# Design review: a nanobody against YbeY

A phenylalanine in a glycine-rich loop was the most distinctive residue of this site, lying beside a helical surface of mixed hydrophobic and acidic side chains. The target was endoribonuclease YbeY from Dehalococcoidia, and the binder was a 114-residue nanobody.

Target sequence: MSILHSCAIMSTMEIDILFDDGFEGCLDEEWLHVIIESALKAENAGDNIEMSLLVTGQERIHRLNKEYRKIDKPTDVLSFAMEDEYHSEDGEDLSFVGFADDVRHLGEVIISFPQAIMQAEDHRHSVKKEVVILIIHGVLHLLGYDHMEDGEADIMEAREKIILESLSGDLL

Starting binder: QVQLVESGGGLVQAGGSLRLSCAASGSDFSSYDFGWYRQAPGKQRELVAAIYSKGGIYYADSVKGRFTLSRDNAKNTVYLQMNSLKPEDTAVYYCNVFNTGNYWGQGTQVTVSS

In silico complex, binder last:
Amino acid sequence: MSILHSCAIMSTMEIDILFDDGFEGCLDEEWLHVIIESALKAENAGDNIEMSLLVTGQERIHRLNKEYRKIDKPTDVLSFAMEDEYHSEDGEDLSFVGFADDVRHLGEVIISFPQAIMQAEDHRHSVKKEVVILIIHGVLHLLGYDHMEDGEADIMEAREKIILESLSGDLL
Amino acid sequence: QVQLVESGGGLVQAGGSLRLSCAASGSDFSSYDFGWYRQAPGKQRELVAAIYSKGGIYYADSVKGRFTLSRDNAKNTVYLQMNSLKPEDTAVYYCNVFNTGNYWGQGTQVTVSS
Repeated sequence: MSILHSCAIMSTMEIDILFDDGFEGCLDEEWLHVIIESALKAENAGDNIEMSLLVTGQERIHRLNKEYRKIDKPTDVLSFAMEDEYHSEDGEDLSFVGFADDVRHLGEVIISFPQAIMQAEDHRHSVKKEVVILIIHGVLHLLGYDHMEDGEADIMEAREKIILESLSGDLL
Repeated sequence: QVQLVESGGGLVQAGGSLRLSCAASGSDFSSYDFGWYRQAPGKQRELVAAIYSKGGIYYADSVKGRFTLSRDNAKNTVYLQMNSLKPEDTAVYYCNVFNTGNYWGQGTQVTVSS
């Protein structure tokens, strides 16, 4: 089979998965890719998407939480959405911005693997399931969901549950 | 089910060494990912070191160069060699398996006197 067939099958989502030093091998990279892709597809996010996932520990996520959220403690997941899409000064381009000929850069999701382990015990489920929950949460934030307001939180929680329930038992 | 039993804790002077052992039950020891956690009174539990079945070892910055994690598949045991111990290493140390469920041992006390 030609390289062109392989490119066509794989061409549209660019999901970069990074492990901090010491976290290589803690999770299967291919599995993480499938989870993120599934969440994006369930949200109909489109095909021209770029985002990244960083798997890290308590120290780095603590520093990021303090620096960017002004909260001086570790957390389980952070999402850094890119600034708003490129804004055209021409009103006719509003549909063009929403109609992505360009790669849509969603941003980065960062999870603390040690925190996921502790939370899985607290929640009485597997670490893999906890990681999936954190990834879905982070991806929804990159897609613009928020939970600061009461109505927004209810909508986001409903989507998280739907996505989680849509995943194959083989993935969990 | 996986059952985990920690041993090797005790009282030691600062600068001393201890070796913790975690014996694991179960038919798939070589496939388990292990973590050592510690918890001092009034503090959150923290991950100290982890050894993955696919390869790789993580050490927390606070113990890098002083602690060494290893596994012995023939004895179904994971070891945490703790050298150059400091009073701040005083805690209950827990062994954990986290990639096939989430299983914890009972913990073993390590006390480092100044």

All structures and binding effects here were computed, and none was tested experimentally. Residues are numbered sequentially along each chain, with no antibody scheme. Each mutant was made from, and compared with, the best design so far, called the incumbent.

## CDR2 and the target's G22–C26 loop

With Y52→N in place, the binder was predicted to bind far worse. In the starting model, this CDR2 tyrosine hydrogen-bonded to the backbone of target G22 and rested against G25 and C26. The mutant could not be placed reliably, possibly because asparagine lacked tyrosine's combination of reach, ring surface and hydroxyl.

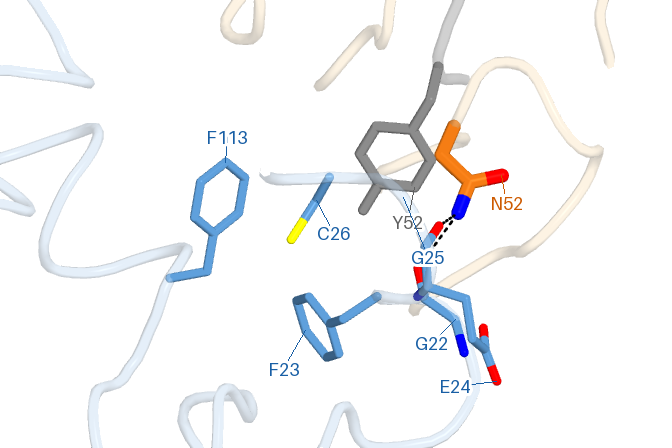
Y52→N beside target G22–C26 and F113, with the old side chain gray, the new one orange and target residues blue. In every panel, a dashed line is a polar contact in that particular model; some don't hold up in repeat predictions, and the text doesn't count them.

Carrying G56→I, the design was probably a weaker binder than the incumbent, by prediction. Binder G56 in CDR2 had no consistent target contact and the mutant had no dependable pose, so contacts did not explain the loss.

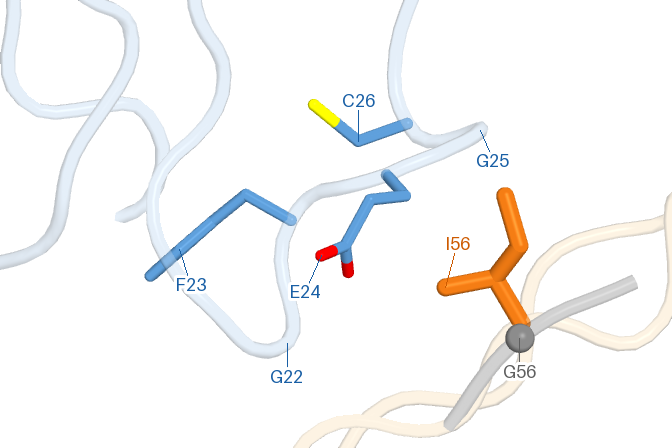
G56→I laid onto the earlier design's pose, near target G22–C26.

For the Y58→F mutant, computed binding was weaker than the incumbent's. Binder Y58 in CDR2 had lain against target G22 and F23. Phenylalanine kept the ring but left the placement uncertain, which suggested that the hydroxyl mattered too. The starting design remained the incumbent.

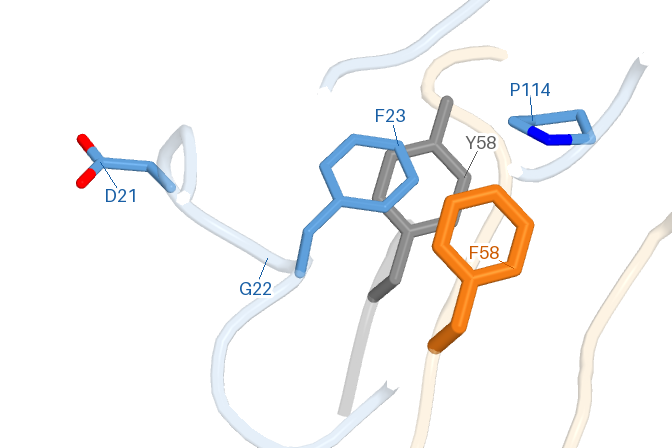
Y58→F with target D21, G22, F23 and P114.

## CDR3 and the helical face

With F98→N engineered into CDR3, the target was expected to find the binder a far tighter partner, and this mutant became the incumbent. Binder F98 had leaned on target F113 and I117, whereas the smaller N98 met V127. In the framework, binder Y37 gained contact with target P114, and binder L47 with target F23. Hydrogen bonds were lost from binder Y52 to the target G22 backbone and from binder W104 to target E121. Removing the bulky ring may have let the framework settle more closely, outweighing those losses.

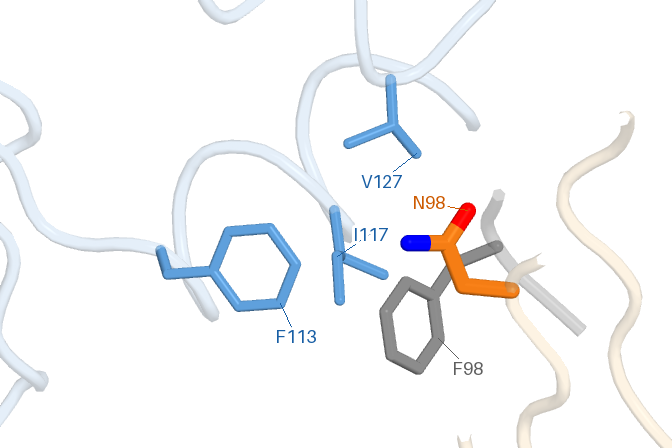
F98→N with target F113, I117 and V127.

With N102→V in CDR3, the binder was modelled as binding far worse. Binder N102 had hydrogen-bonded to the backbone of target I117 and touched V127. Valine kept only the V127 contact, since its side chain cannot form hydrogen bonds. The incumbent's bond from binder Y58 to target E59 also disappeared. The bonds from binder Y52 and W104 returned without rescuing the mutant, so the backbone bond at position 102 appeared more valuable.

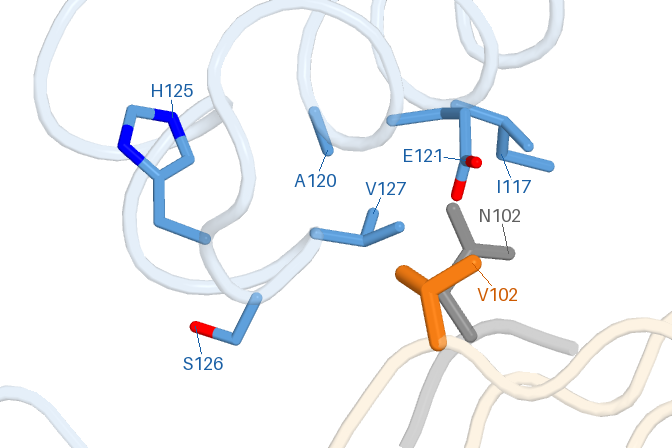
N102→V with target I117, A120, E121 and H125–V127.

## The CDR2 tyrosines around target F23

Carrying Y58→Q, the design was predicted to be a weaker binder than the incumbent. Binder Y58 had covered target G22 and F23 while hydrogen-bonding to E59. Glutamine retained only F23, and binder L47 lost its own contact with that residue. A flexible amide seemed a poor substitute for a rigid ring with a polar tip.

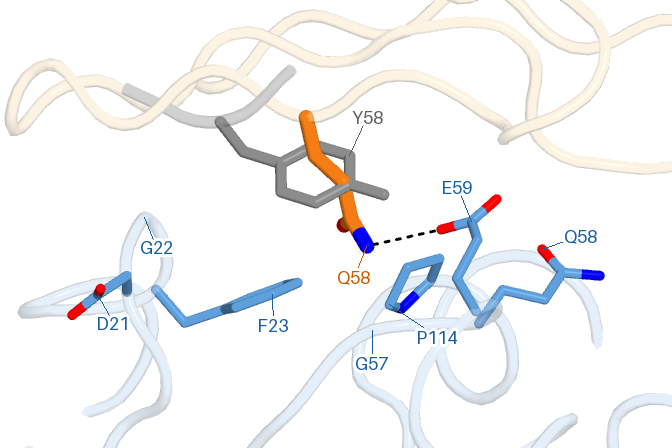
Y58→Q with target D21–F23, G57–E59 and P114.

The Y52→F mutant's computed binding was far weaker than the incumbent's. Binder Y52 by then sat against target F23 and C26, and no trustworthy pose emerged for phenylalanine. The edit removed only the hydroxyl, yet the bond to target G22 was already absent, so the contacts left this large loss unexplained.

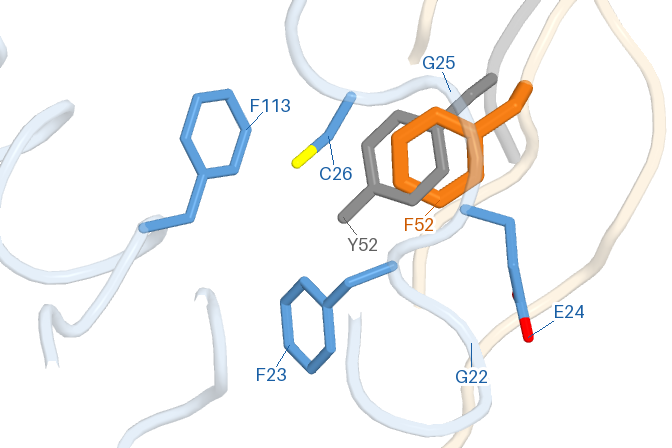
Y52→F laid onto the earlier design's pose, with target G22–C26 and F113.

Given Y58→W, the target was expected to find the binder a far looser partner. Tyrosine's contacts with target G22, F23 and E59 gave way to an unresolved placement. The larger indole may have fitted poorly, and its hydrogen-bond donor would have sat differently from a tyrosine hydroxyl.

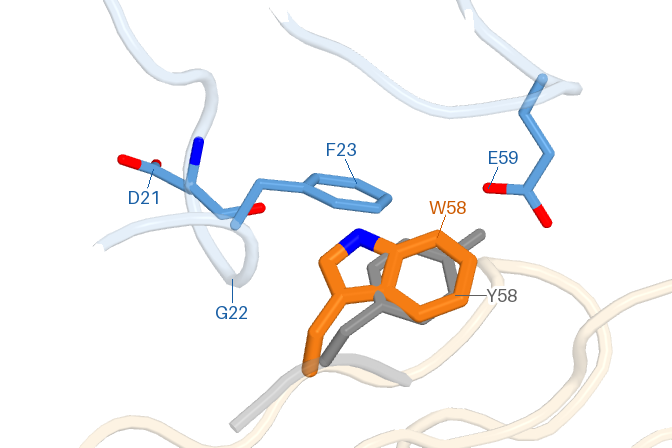
Y58→W laid onto the earlier design's pose, with target D21–F23 and E59.

## The CDR3 base and the CDR2 turn

With N96→L at the base of CDR3, the binder was predicted to bind far worse. Binder N96 had only grazed target I117, and the mutant found no convincing pose. So faint a contact did not account for the result, although the asparagine may have supported the loop's shape.

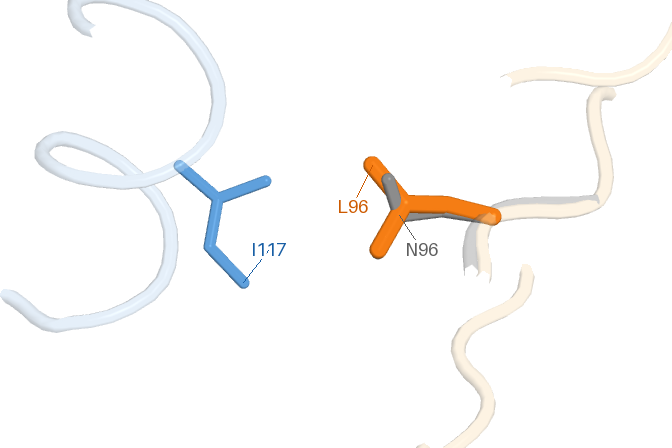
N96→L laid onto the earlier design's pose, near target I117.

Carrying G55→V in CDR2, the design was modelled as a weaker binder than the incumbent. Binder G55 had brushed target E24, but the mutant adopted a different pose, with V55 against target P114, I117 and M118. These hydrophobic contacts belonged to a rearranged interface and could not be read as additions to the old one. Glycine may have allowed a turn that the branched valine disfavored.

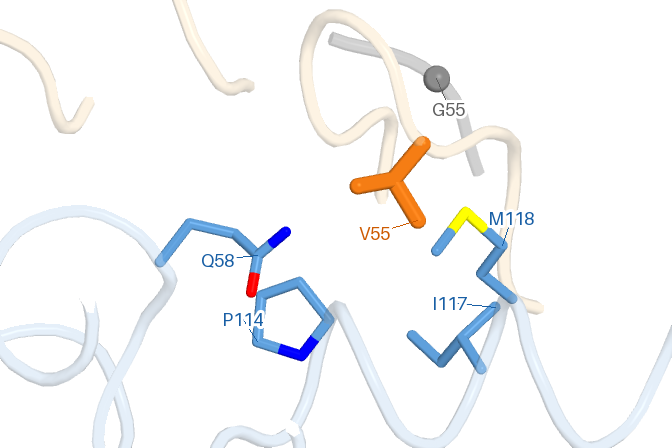
G55→V with the old binder laid onto the new pose, beside target Q58, P114, I117 and M118.

For the K54→N mutant, predicted binding was far weaker than the incumbent's. Binder K54 in CDR2 had made only glancing contact with target G25, and the mutant's position was uncertain. Losing a positive charge near an acidic loop was a possible cause, but the contacts did not establish it.

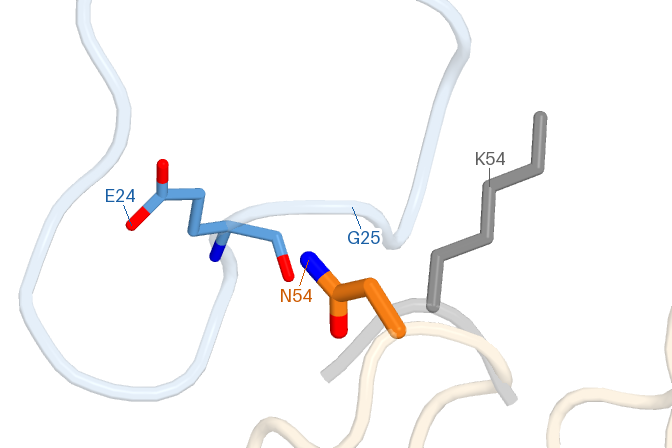
K54→N with target E24 and G25.

With Y52→H engineered in, the target was expected to find the binder a far looser partner. No reliable arrangement replaced tyrosine's contacts with target F23 and C26. Histidine offered both a ring and polarity, so the position apparently depended on tyrosine's particular size and geometry.

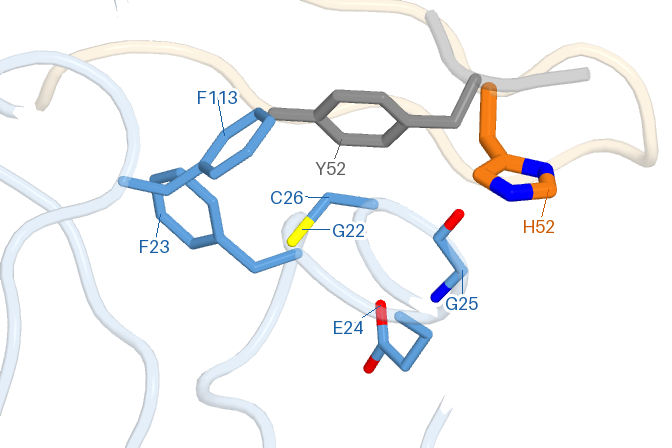
Y52→H laid onto the earlier design's pose, with target G22–C26 and F113.

## The CDR3 tip and the CDR2 face

With T100→G in CDR3, the binder was predicted to bind better, and the edit joined F98→N in a new incumbent. Binder T100 had no persistent target contact, and G100 only skimmed target S126. That hardly explained the gain, which may have come from glycine's freedom to adopt a more comfortable turn.

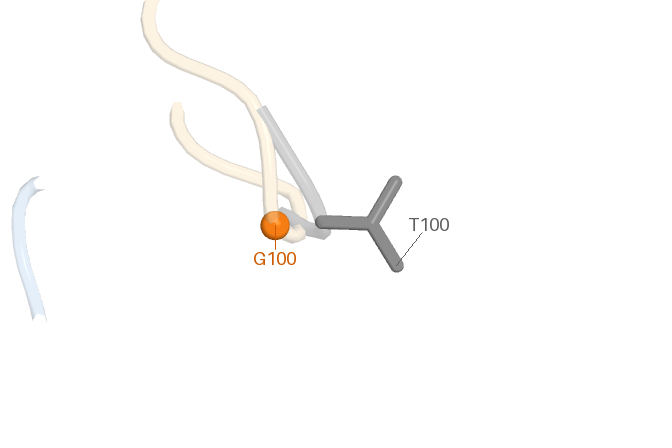
T100→G, with no target residue close enough to be drawn.

Carrying Y52→F on this background, the design was computed to be a far weaker binder than the incumbent. Binder Y52 had nestled among target F23, G25, C26 and F113, and the phenylalanine mutant again could not be placed with confidence. The repeat suggested a need for the hydroxyl, though its role remained unclear.

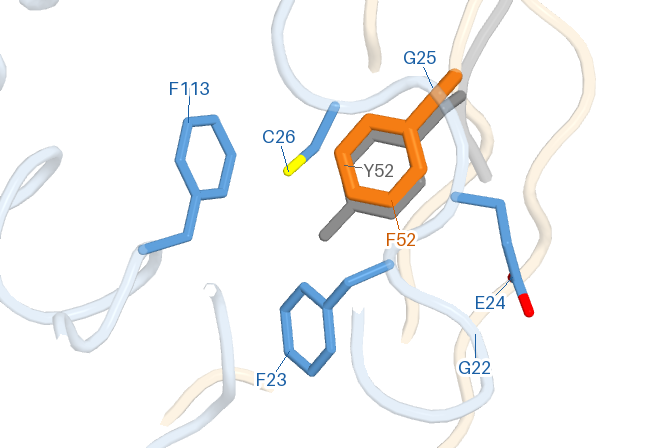
Y52→F with target G22–C26 and F113.

When Y58→Q was assessed on the same background, predicted binding was far weaker than the incumbent's. This time glutamine kept contact with both target G22 and F23, but it still lacked the hydrogen bond to E59. Merely touching the loop was apparently not enough.

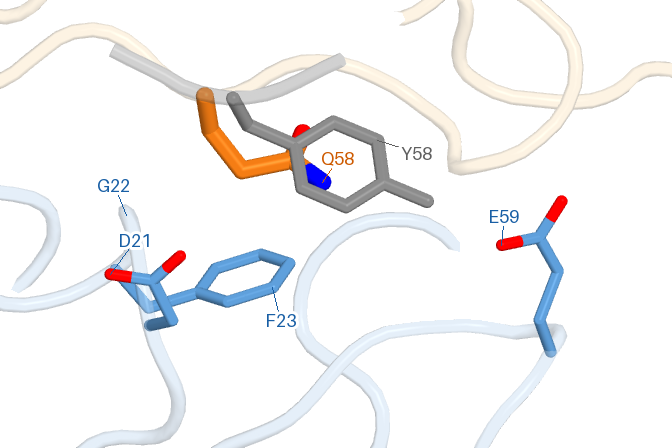
Y58→Q with target D21–F23 and E59.

Given G100→H, the target was expected to find the binder a far looser partner. Histidine lost the light touch on target S126 and found no lasting contact of its own. Binder Q44 gained a hydrogen bond to target Q115 and binder N98 reached target F113, but binder Y52 lost target F23. Both histidine and threonine trailed glycine, consistent with a turn that worked best without a side chain.

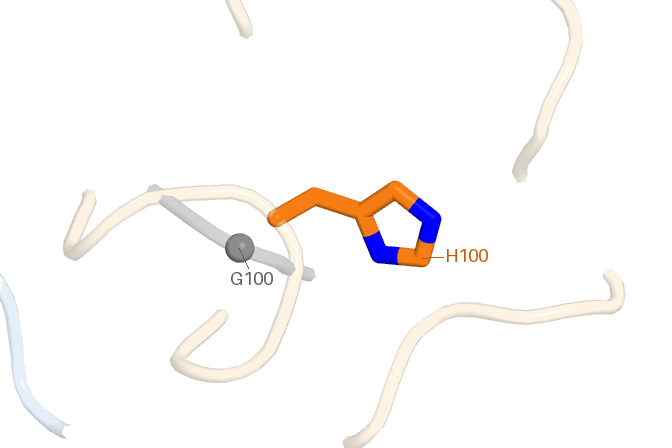
G100→H, with no target residue near enough to be shown.

## The whole interface

The best design carried F98→N and T100→G and was predicted to bind far better than the start, with moderate confidence in its modelled interface.

Final binder: QVQLVESGGGLVQAGGSLRLSCAASGSDFSSYDFGWYRQAPGKQRELVAAIYSKGGIYYADSVKGRFTLSRDNAKNTVYLQMNSLKPEDTAVYYCNVNNGGNYWGQGTQVTVSS

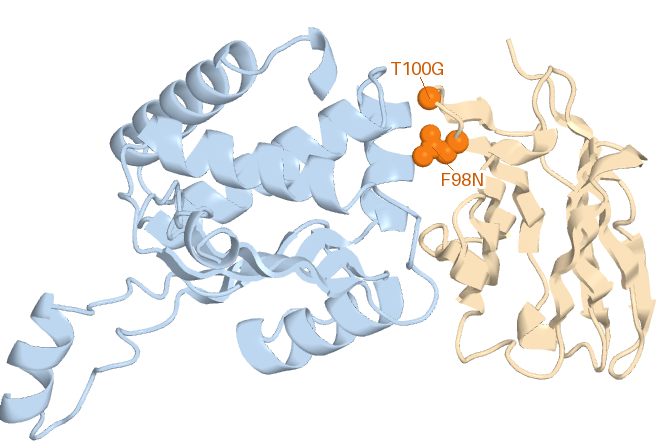
The final complex, with the target pale blue, the binder pale orange and the F98→N and T100→G sites as orange spheres.

The predictions favored a binder that held the target's F23 loop and helical face together. Tyrosine outperformed every replacement tried at binder positions 52 and 58, with Y52 against target F23, G25, C26 and F113, and Y58 spanning target G22, F23 and E59. In CDR3, they favored asparagine over phenylalanine at 98, glycine at 100, and an asparagine at 102 able to bond to the target I117 backbone.

The framework supplied much of the remaining surface, although no edit tested it. The aromatic and aliphatic side chains of binder Y37, L47 and W104 together covered target F23, P114, I117, M118 and E121. Binder R45 and D61 made backbone hydrogen bonds with target Q58 and E59 respectively, although D61 also brought a like charge close to E59.

The predictions argued against replacing either CDR2 tyrosine, putting branched side chains at binder G55 or G56, trading K54 for asparagine, or making N96 or N102 hydrophobic. Several of these positions scarcely touched the target, so sparse contact was no sign that a residue was safe to change.